How do you hold on to a surface where greasy aromatic side chains lie beside charged carboxylates? The rings favor burial, while the charges resist losing their water. That was the problem posed by this site on a bacterial polymerase beta nucleotidyltransferase domain-containing protein. All the structures and outcomes here were computed, so take them as plausible predictions that no experiment has checked.

The target sequence was: MMDYVIAWKDRIRGDEEKRVKLFQEAMDAAIHAAQILVDEFGASKVYLFGSLLNIDDFTIHSDVDIAVEGLKVELYFKALNHIWAILPRGVGIDLVPLEDAGESLKAKIFEIGAILYEKRLAYP

The starting design was a 67-residue minibinder: SMPEPIWRKFRSLARQADKGHYAPVVRKFVDAFRGFLEENPEEATDDAREVLRRAEEVARRQEAALA

Predicted structure:
């Protein structure tokens, strides 16, 4: 009897630990993707949106949802390919150029999204 | 692998096109994807070429609907 209870609790704890670890890996990948977009592809600003904004909304089936300003369309698939290579196994990517996003999505990103990277301006 | 996230992007664009004149948006991403495959031949697998073919069809249908 007690061995079943211990095994069940260990399984539940293990599943939660895997989910939290994947969340941390996905967040690290999102930050890395933002650096790639700015440094290698000339983007001016990068936002996180979707389920990575709150660990309670994150599942093992979640995507990394990133919006980007200033990514030239001819570079979109090259950028996507570079980001795909750094994602955790089983985690997908939704890369959204803000220039092409619908107005309701833009408003949501501006209201509740998180800035991952912003090009720093020189200060006098 | 690249074909799945690329196809997801084109499916998303097709859904946005249901809301009016989004054919130019789909066409510009189709052209960008074609250019990517030309510059990166190792990515031009049979699956990637099929995604391009299907995306071309979506773009053509939307352009024809606007004519």
């Amino acid at each position: 009897m007690m061995d079943y209870v211990i095994a069940w609790k260990d399984r539940i704890r293990g599943d939660e630990e895997k989910r939290v670890k994947l969340f941390q890996e996905a967040m690290d990948a999102a930050i890395h993707a933002a650096q790639i977009l700015v440094d290698e592809f000339g983007a001016s600003k990068v936002y996180l949106f979707g389920s990575l904004l709150n660990i309670d909304d994150f599942t093992i089936h979640s995507d990394v949802d990133i919006a980007v300003e200033g990514l030239k369309v001819e570079l979109y698939f090259k950028a996507l390919n570079h980001i795909w290579a750094i994602l955790p196994r089983g985690v997908g990517i939704d890369l959204v150029p803000l220039e092409d996003a619908g107005e309701s999505l833009k408003a949501k990103i501006f209201e509740i999204g998180a800035i991952l990277y912003e090009k720093r301006l020189a200060y006098p | 692998s690249m074909p799945e996230p690329i196809w997801r992007k084109f499916r998303s664009l097709a859904r946005q096109a249901d809301k009016g004149h989004y054919a130019p948006v789909v066409r510009k991403f189709v052209d960008a994807f074609r250019g990517f495959l030309e510059e990166n031949p190792e990515e031009a697998t049979d699956d990637a070429r099929e995604v391009l073919r299907r995306a071309e069809e979506v773009a053509r249908r939307q352009e024809a609907a606007l004519a």

Two binder helices met the target. From the first, Met2 and Pro5 lay against the target's Trp84, Lys9 leaned on Tyr76, and Arg8 paired with Asp63. From the second, Lys28 paired with the target's Asp100. The binder's Ile6, Phe10, Phe29, Ala32, Phe33 and Phe36 gathered around Phe77. As we go, any residue I name with a number above 60 belongs to the target, and the rest to the binder.

The first mutant combined M2L and F33V, and predicted affinity decreased sharply. Met2 had touched the target's Trp84 and Phe33 its Phe77, but now the binder could not be placed reliably. Lost packing was a plausible cause, though I can't assign it to either swap.

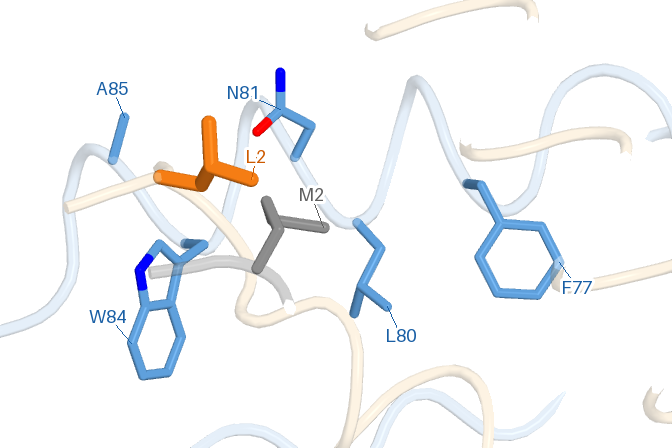
M2L, overlaid on the earlier pose, with the old side chain gray, the new one orange, and target residues including Leu80, Asn81 and Trp84 blue. Each close-up shows one of several predicted models, with close polar atoms joined by dashes; the text follows the consensus of the predictions, so the two can differ.

F33Y alone left predicted affinity essentially unchanged. Tyrosine rested against the target's Phe77 just as phenylalanine had, so the added hydroxyl seemed to be accommodated without contributing anything. The starting design remained the incumbent.

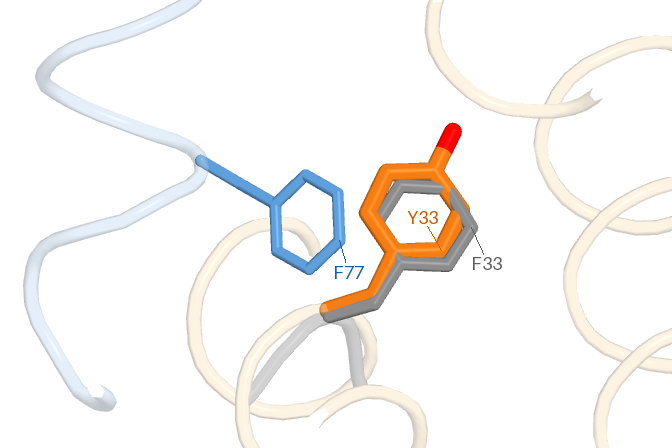
F33Y beside the target's Phe77.

K9L with F29S was predicted to destabilize the complex severely. Lys9 had leaned on Tyr76, while Phe29, in the second helix, had spanned the target's Val73, Tyr76, Phe77, Pro97 and Asp100. No trustworthy arrangement emerged for this mutant. A small, polar serine could hardly cover that surface, although the leucine may also have hurt.

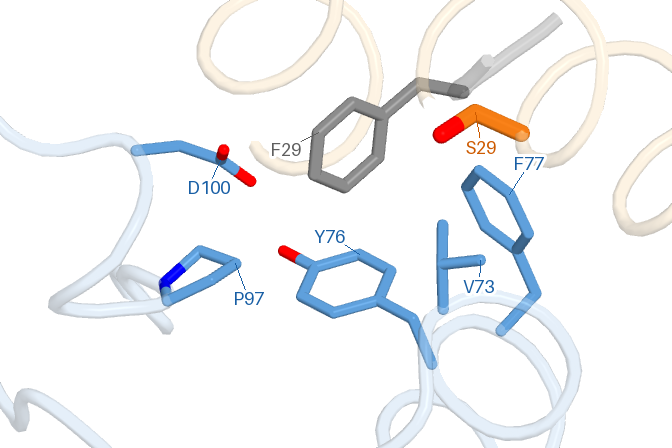
F29S with the target's Val73, Tyr76, Phe77, Pro97 and Asp100.

For E43Y, in a binder loop, the predicted effect was negative. Both side chains merely grazed the target's Asn81. Elsewhere, Met2 lost Trp84, while Pro3 picked it up, Pro5 reached Ile93 and Ile6 reached Leu80. Those shifts offered no clear explanation.

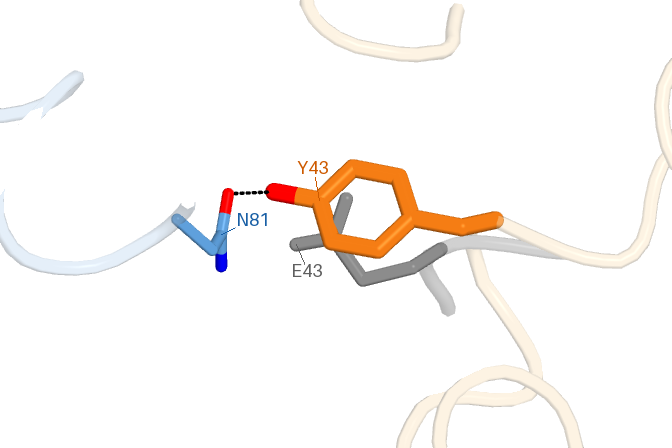
E43Y near the target's Asn81.

Next came M2F with Y22W, and predicted affinity increased. Where methionine had touched only Trp84, Phe2 also lay against Leu80 and Asn81 on the same target helix. In the binder's second helix, Tyr22 had lacked a steady partner, whereas Trp22 reached Asp100, Ala101 and Gly102. Either larger side chain could have helped by burying more surface. Both were carried forward in the new incumbent.

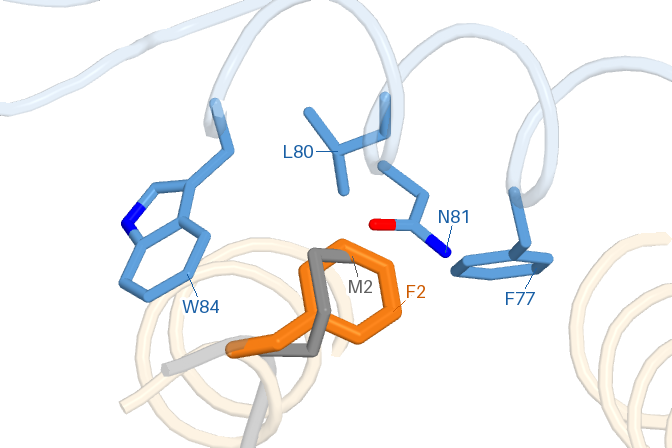
M2F with the target's Phe77, Leu80, Asn81 and Trp84.

Pairing I6V with F29V had a strongly negative predicted effect. Val6 still met the target's Phe77, as isoleucine had. Val29, however, kept only Phe77, giving up Val73, Tyr76, Pro97 and Asp100, and the incumbent's hydrogen bond from Glu43 to Asn81 disappeared. I suspect that valine was too short to stand in for the ring.

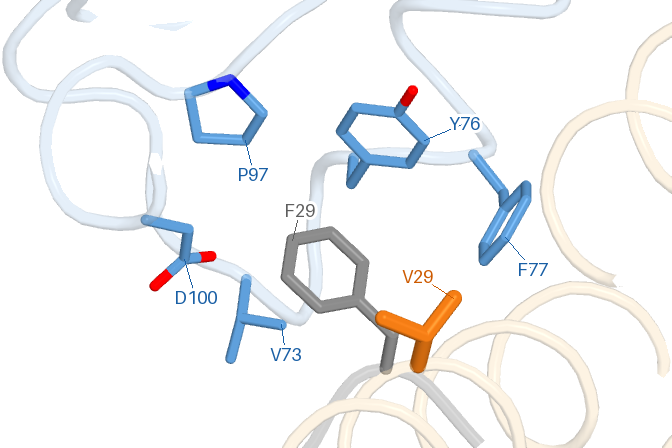
F29V with the target's Val73, Tyr76, Phe77, Pro97 and Asp100.

The single swap F10L, in the first helix, decreased predicted affinity. Phe10 had rested on the target's Phe77, but leucine found no lasting contact, and Trp22 slipped off Gly102. Being hydrophobic was apparently not enough here without the reach or flat face of a ring.

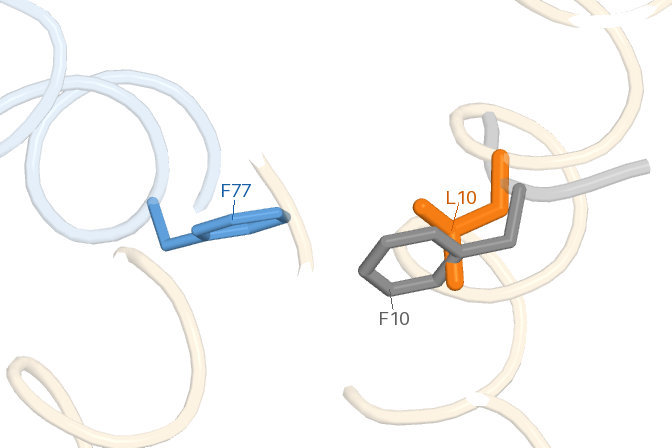
F10L beside the target's Phe77.

With S1V and F33M together, predicted affinity fell steeply. Ser1, at the binder's tip, had only brushed Trp84, while Phe33 had sat against Phe77. The mutant's placement was too uncertain to read contacts from. Flexible methionine may have replaced the ring poorly, but it was not tested alone.

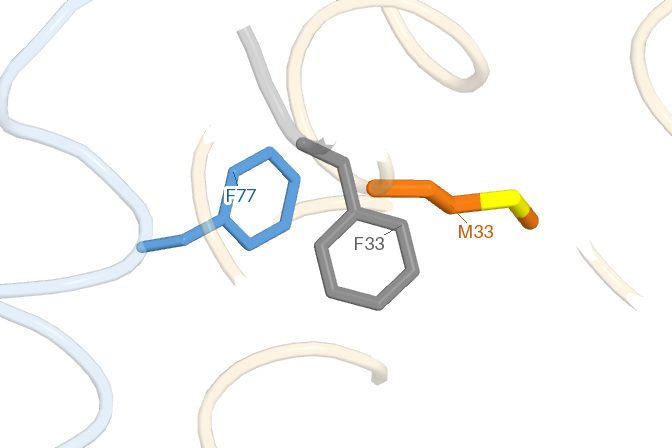
F33M, overlaid on the earlier pose, beside the target's Phe77.

F36Y, in the second helix, was predicted to stabilize the complex. The ring stayed against the target's Phe77 and Lys78, and the tyrosine added a hydrogen bond to Asn81. Glu43 lost its own bond to that asparagine, and Phe29 lost touch with Val73. Supplying a polar partner from an already packed ring probably outweighed those losses. This mutant became the incumbent.

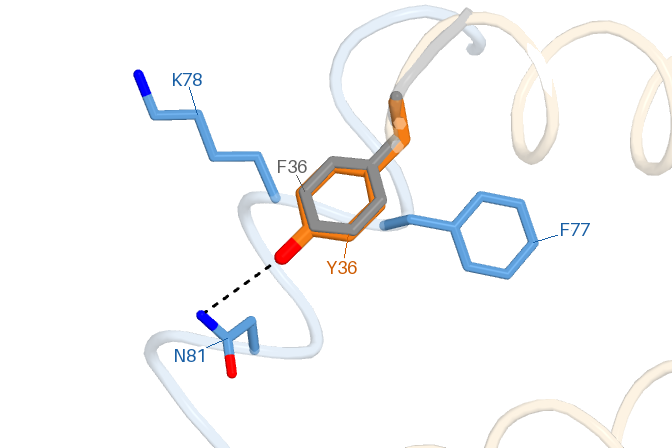
F36Y with the target's Phe77, Lys78 and Asn81.

V25K plus F33W brought a large decrease in predicted affinity. Val25, in the second helix, had touched the target's Asp100, and lysine made no steady contact despite its complementary charge. Trp33 retained Phe77, while Phe29 regained Val73 and Phe2 lost Leu80. The bulky indole may have disturbed the fit, or the missing valine contact may have mattered.

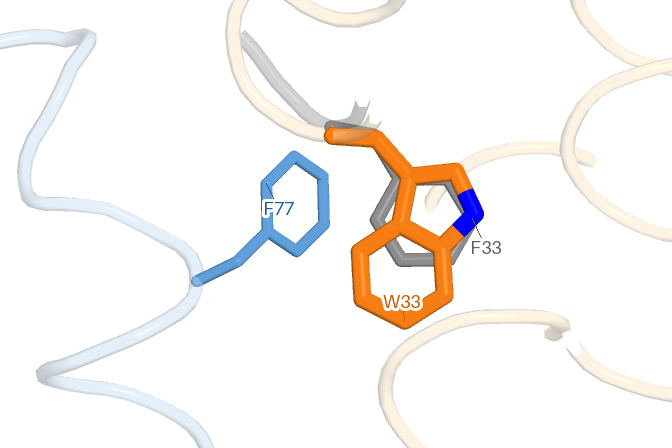
F33W beside the target's Phe77.

The predicted effect of P5H with F29L was strongly negative. His5 kept proline's contact with Trp84, added Gly92 and Ile93, and hydrogen-bonded to the Ile93 backbone. Lys9 gained a salt bridge to Asp94 as Arg8 lost its bridge to Asp63. Meanwhile, Leu29 held Tyr76 and Phe77 but let go of Pro97 and Asp100. The new contacts evidently did not make up for what was lost.

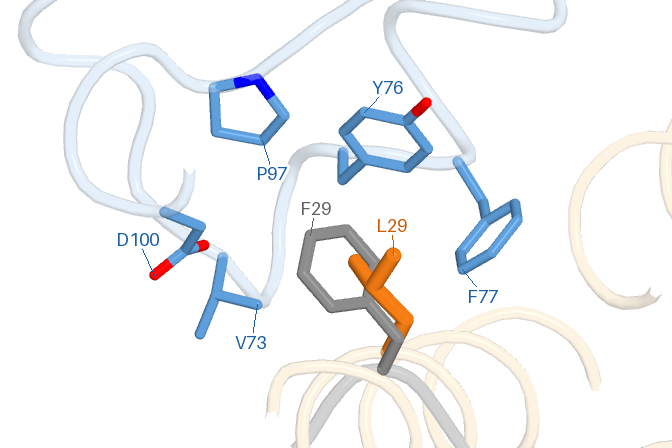
F29L with the target's Val73, Tyr76, Phe77, Pro97 and Asp100.

Together, F10N and K28M were predicted to destabilize the complex greatly. Phe10 had met the target's Phe77, and Lys28 had touched Val73 while pairing with Asp100. The mutant had no dependable bound structure. Chemically, one swap removed a ring and the other a positive charge, and either could have been costly.

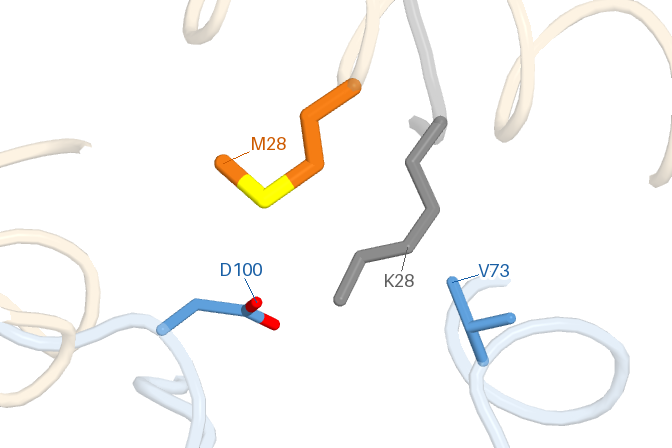
K28M, overlaid on the earlier pose, with the target's Val73 and Asp100.

What about F29L by itself? Predicted affinity again decreased sharply. Leucine kept the target's Tyr76 and Phe77 and lost Pro97 and Asp100, while Pro5 gained Leu80 and Phe2 lost Trp84. So this swap was damaging even without His5, probably because leucine could not stretch from the target's helix across to the proline on its strand.

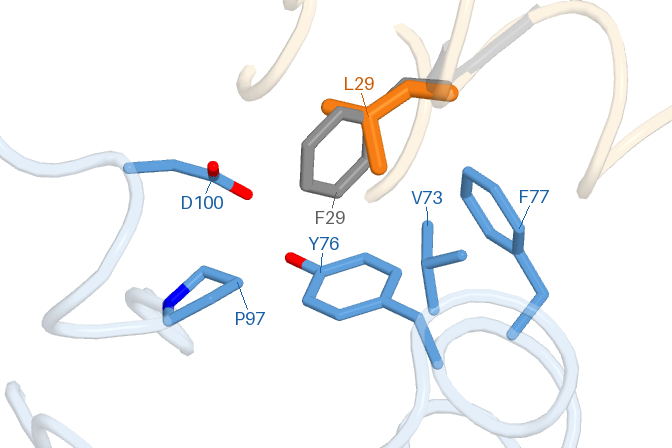
F29L among the target's Val73, Tyr76, Phe77, Pro97 and Asp100.

I6V with R8T, both in the first helix, had a roughly neutral predicted effect. Val6 preserved the contact with Phe77, and Thr8 gave up the salt bridge to Asp63. That bridge seemed dispensable, as ion pairs competing with water often are. The result also pointed to F29V as the likelier trouble in the earlier I6V mutant. The incumbent stayed.

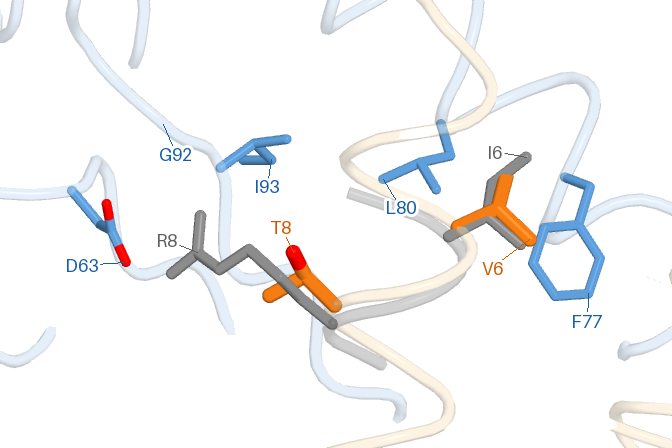
I6V and R8T with the target's Asp63, Phe77, Leu80, Gly92 and Ile93.

Combining F2I and F29Q lowered predicted affinity drastically. Phe2 had covered the target's Leu80, Asn81 and Trp84, and Phe29 its Tyr76, Phe77, Pro97 and Asp100. Without those rings, no convincing placement was found, perhaps because both patches were weakened at once.

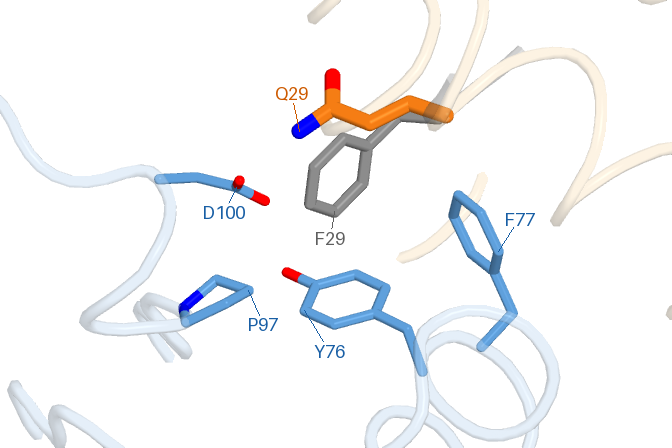
F29Q with the target's Tyr76, Phe77, Pro97 and Asp100.

When P5H accompanied F29Q, the complex was predicted to be much less stable. His5 kept Trp84 and added packing and a backbone hydrogen bond at Ile93. Lys9 gained a hydrogen bond to Tyr76, and Arg8 lost Asp63. Gln29 only skimmed the residues that phenylalanine had pressed against, suggesting that a flexible amide suited this largely nonpolar patch poorly.

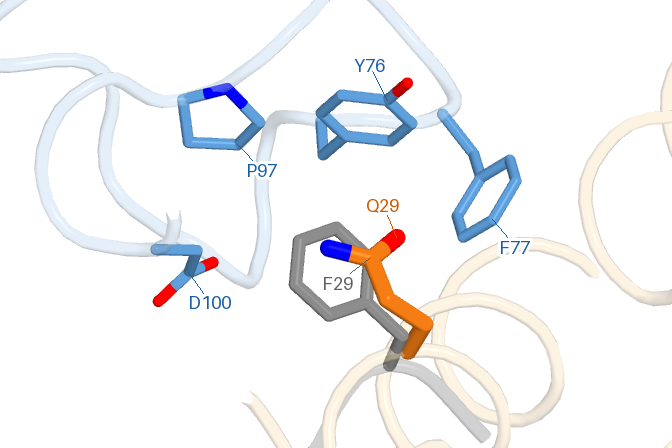
F29Q near the target's Tyr76, Phe77, Pro97 and Asp100.

For G20E with W22Y, both in the second helix, the predicted effect was positive. Position 20 had no steady target contact before or after, and restoring Tyr22 gave up tryptophan's contact with Gly102. The gains appeared at the binder's Gln16, which hydrogen-bonded to Asp94, made a backbone-to-backbone hydrogen bond with Gly102, and nestled against Leu105. Glutamate may have steadied the helix better than glycine, or the smaller ring may have let the binder settle closer. Both swaps entered the incumbent.

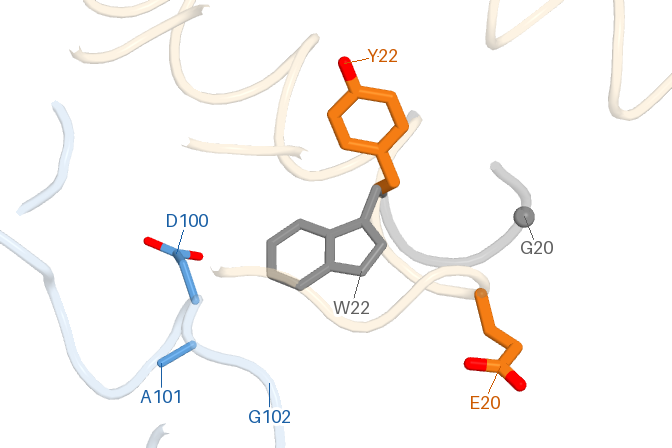
W22Y and G20E with the target's Asp100, Ala101 and Gly102.

R8V with F29H decreased predicted affinity. Val8 lost the salt bridge to Asp63, and His29 kept Tyr76 and Phe77 but not Pro97 or Asp100. Lys28 also stopped packing against Asp100. Since losing Arg8 had been tolerated before, the smaller, more polar ring at position 29 was the likelier cause.

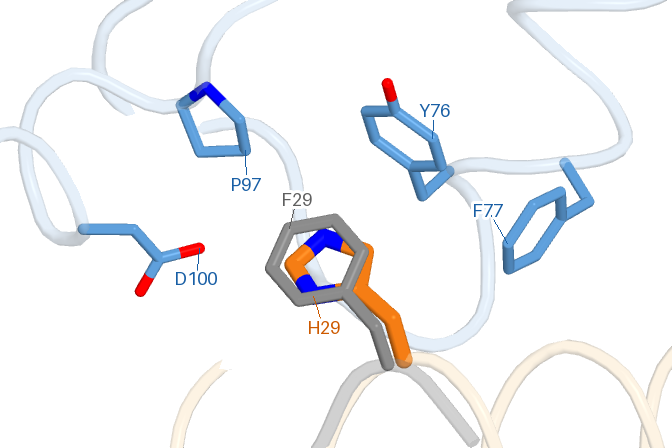
F29H with the target's Tyr76, Phe77, Pro97 and Asp100.

The best design overall was therefore the one produced by G20E and W22Y. It differed from the start by M2F, G20E and F36Y, with a confidently modelled interface and far higher predicted affinity.

Its sequence was: SFPEPIWRKFRSLARQADKEHYAPVVRKFVDAFRGYLEENPEEATDDAREVLRRAEEVARRQEAALA

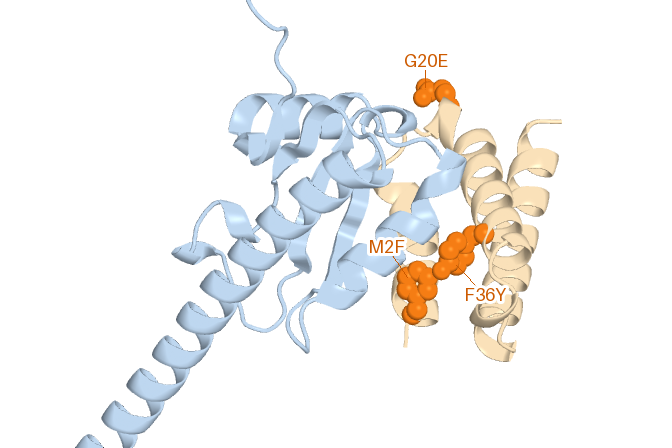
The final complex, with the target pale blue, the binder pale orange, and side chains that differ from the start as orange spheres.

So what did this target want? Above all, the predictions favored aromatic rings around its Phe77. That meant phenylalanine at binder position 29, reaching across to Pro97 and Asp100, phenylalanine at 10, and phenylalanine or tyrosine at 33. Tyrosine was preferred at 36, where it combined packing with a hydrogen bond to Asn81. Phenylalanine at 2, against Leu80 and Trp84, and glutamate at 20 belonged to favored mutants, though neither was tested alone. Around the rings, the best design met the target's acids with Gln16 and Lys28, while Arg8 appeared optional.

The predictions disfavored leucine at 10, tyrosine at 43, and every mutant with a smaller or more polar residue at 29. Valine, methionine and tryptophan at 33 also fared badly, although each came with another swap. On this surface, the modelled advantage lay in keeping the rings well fitted and adding polar contacts that left their packing intact.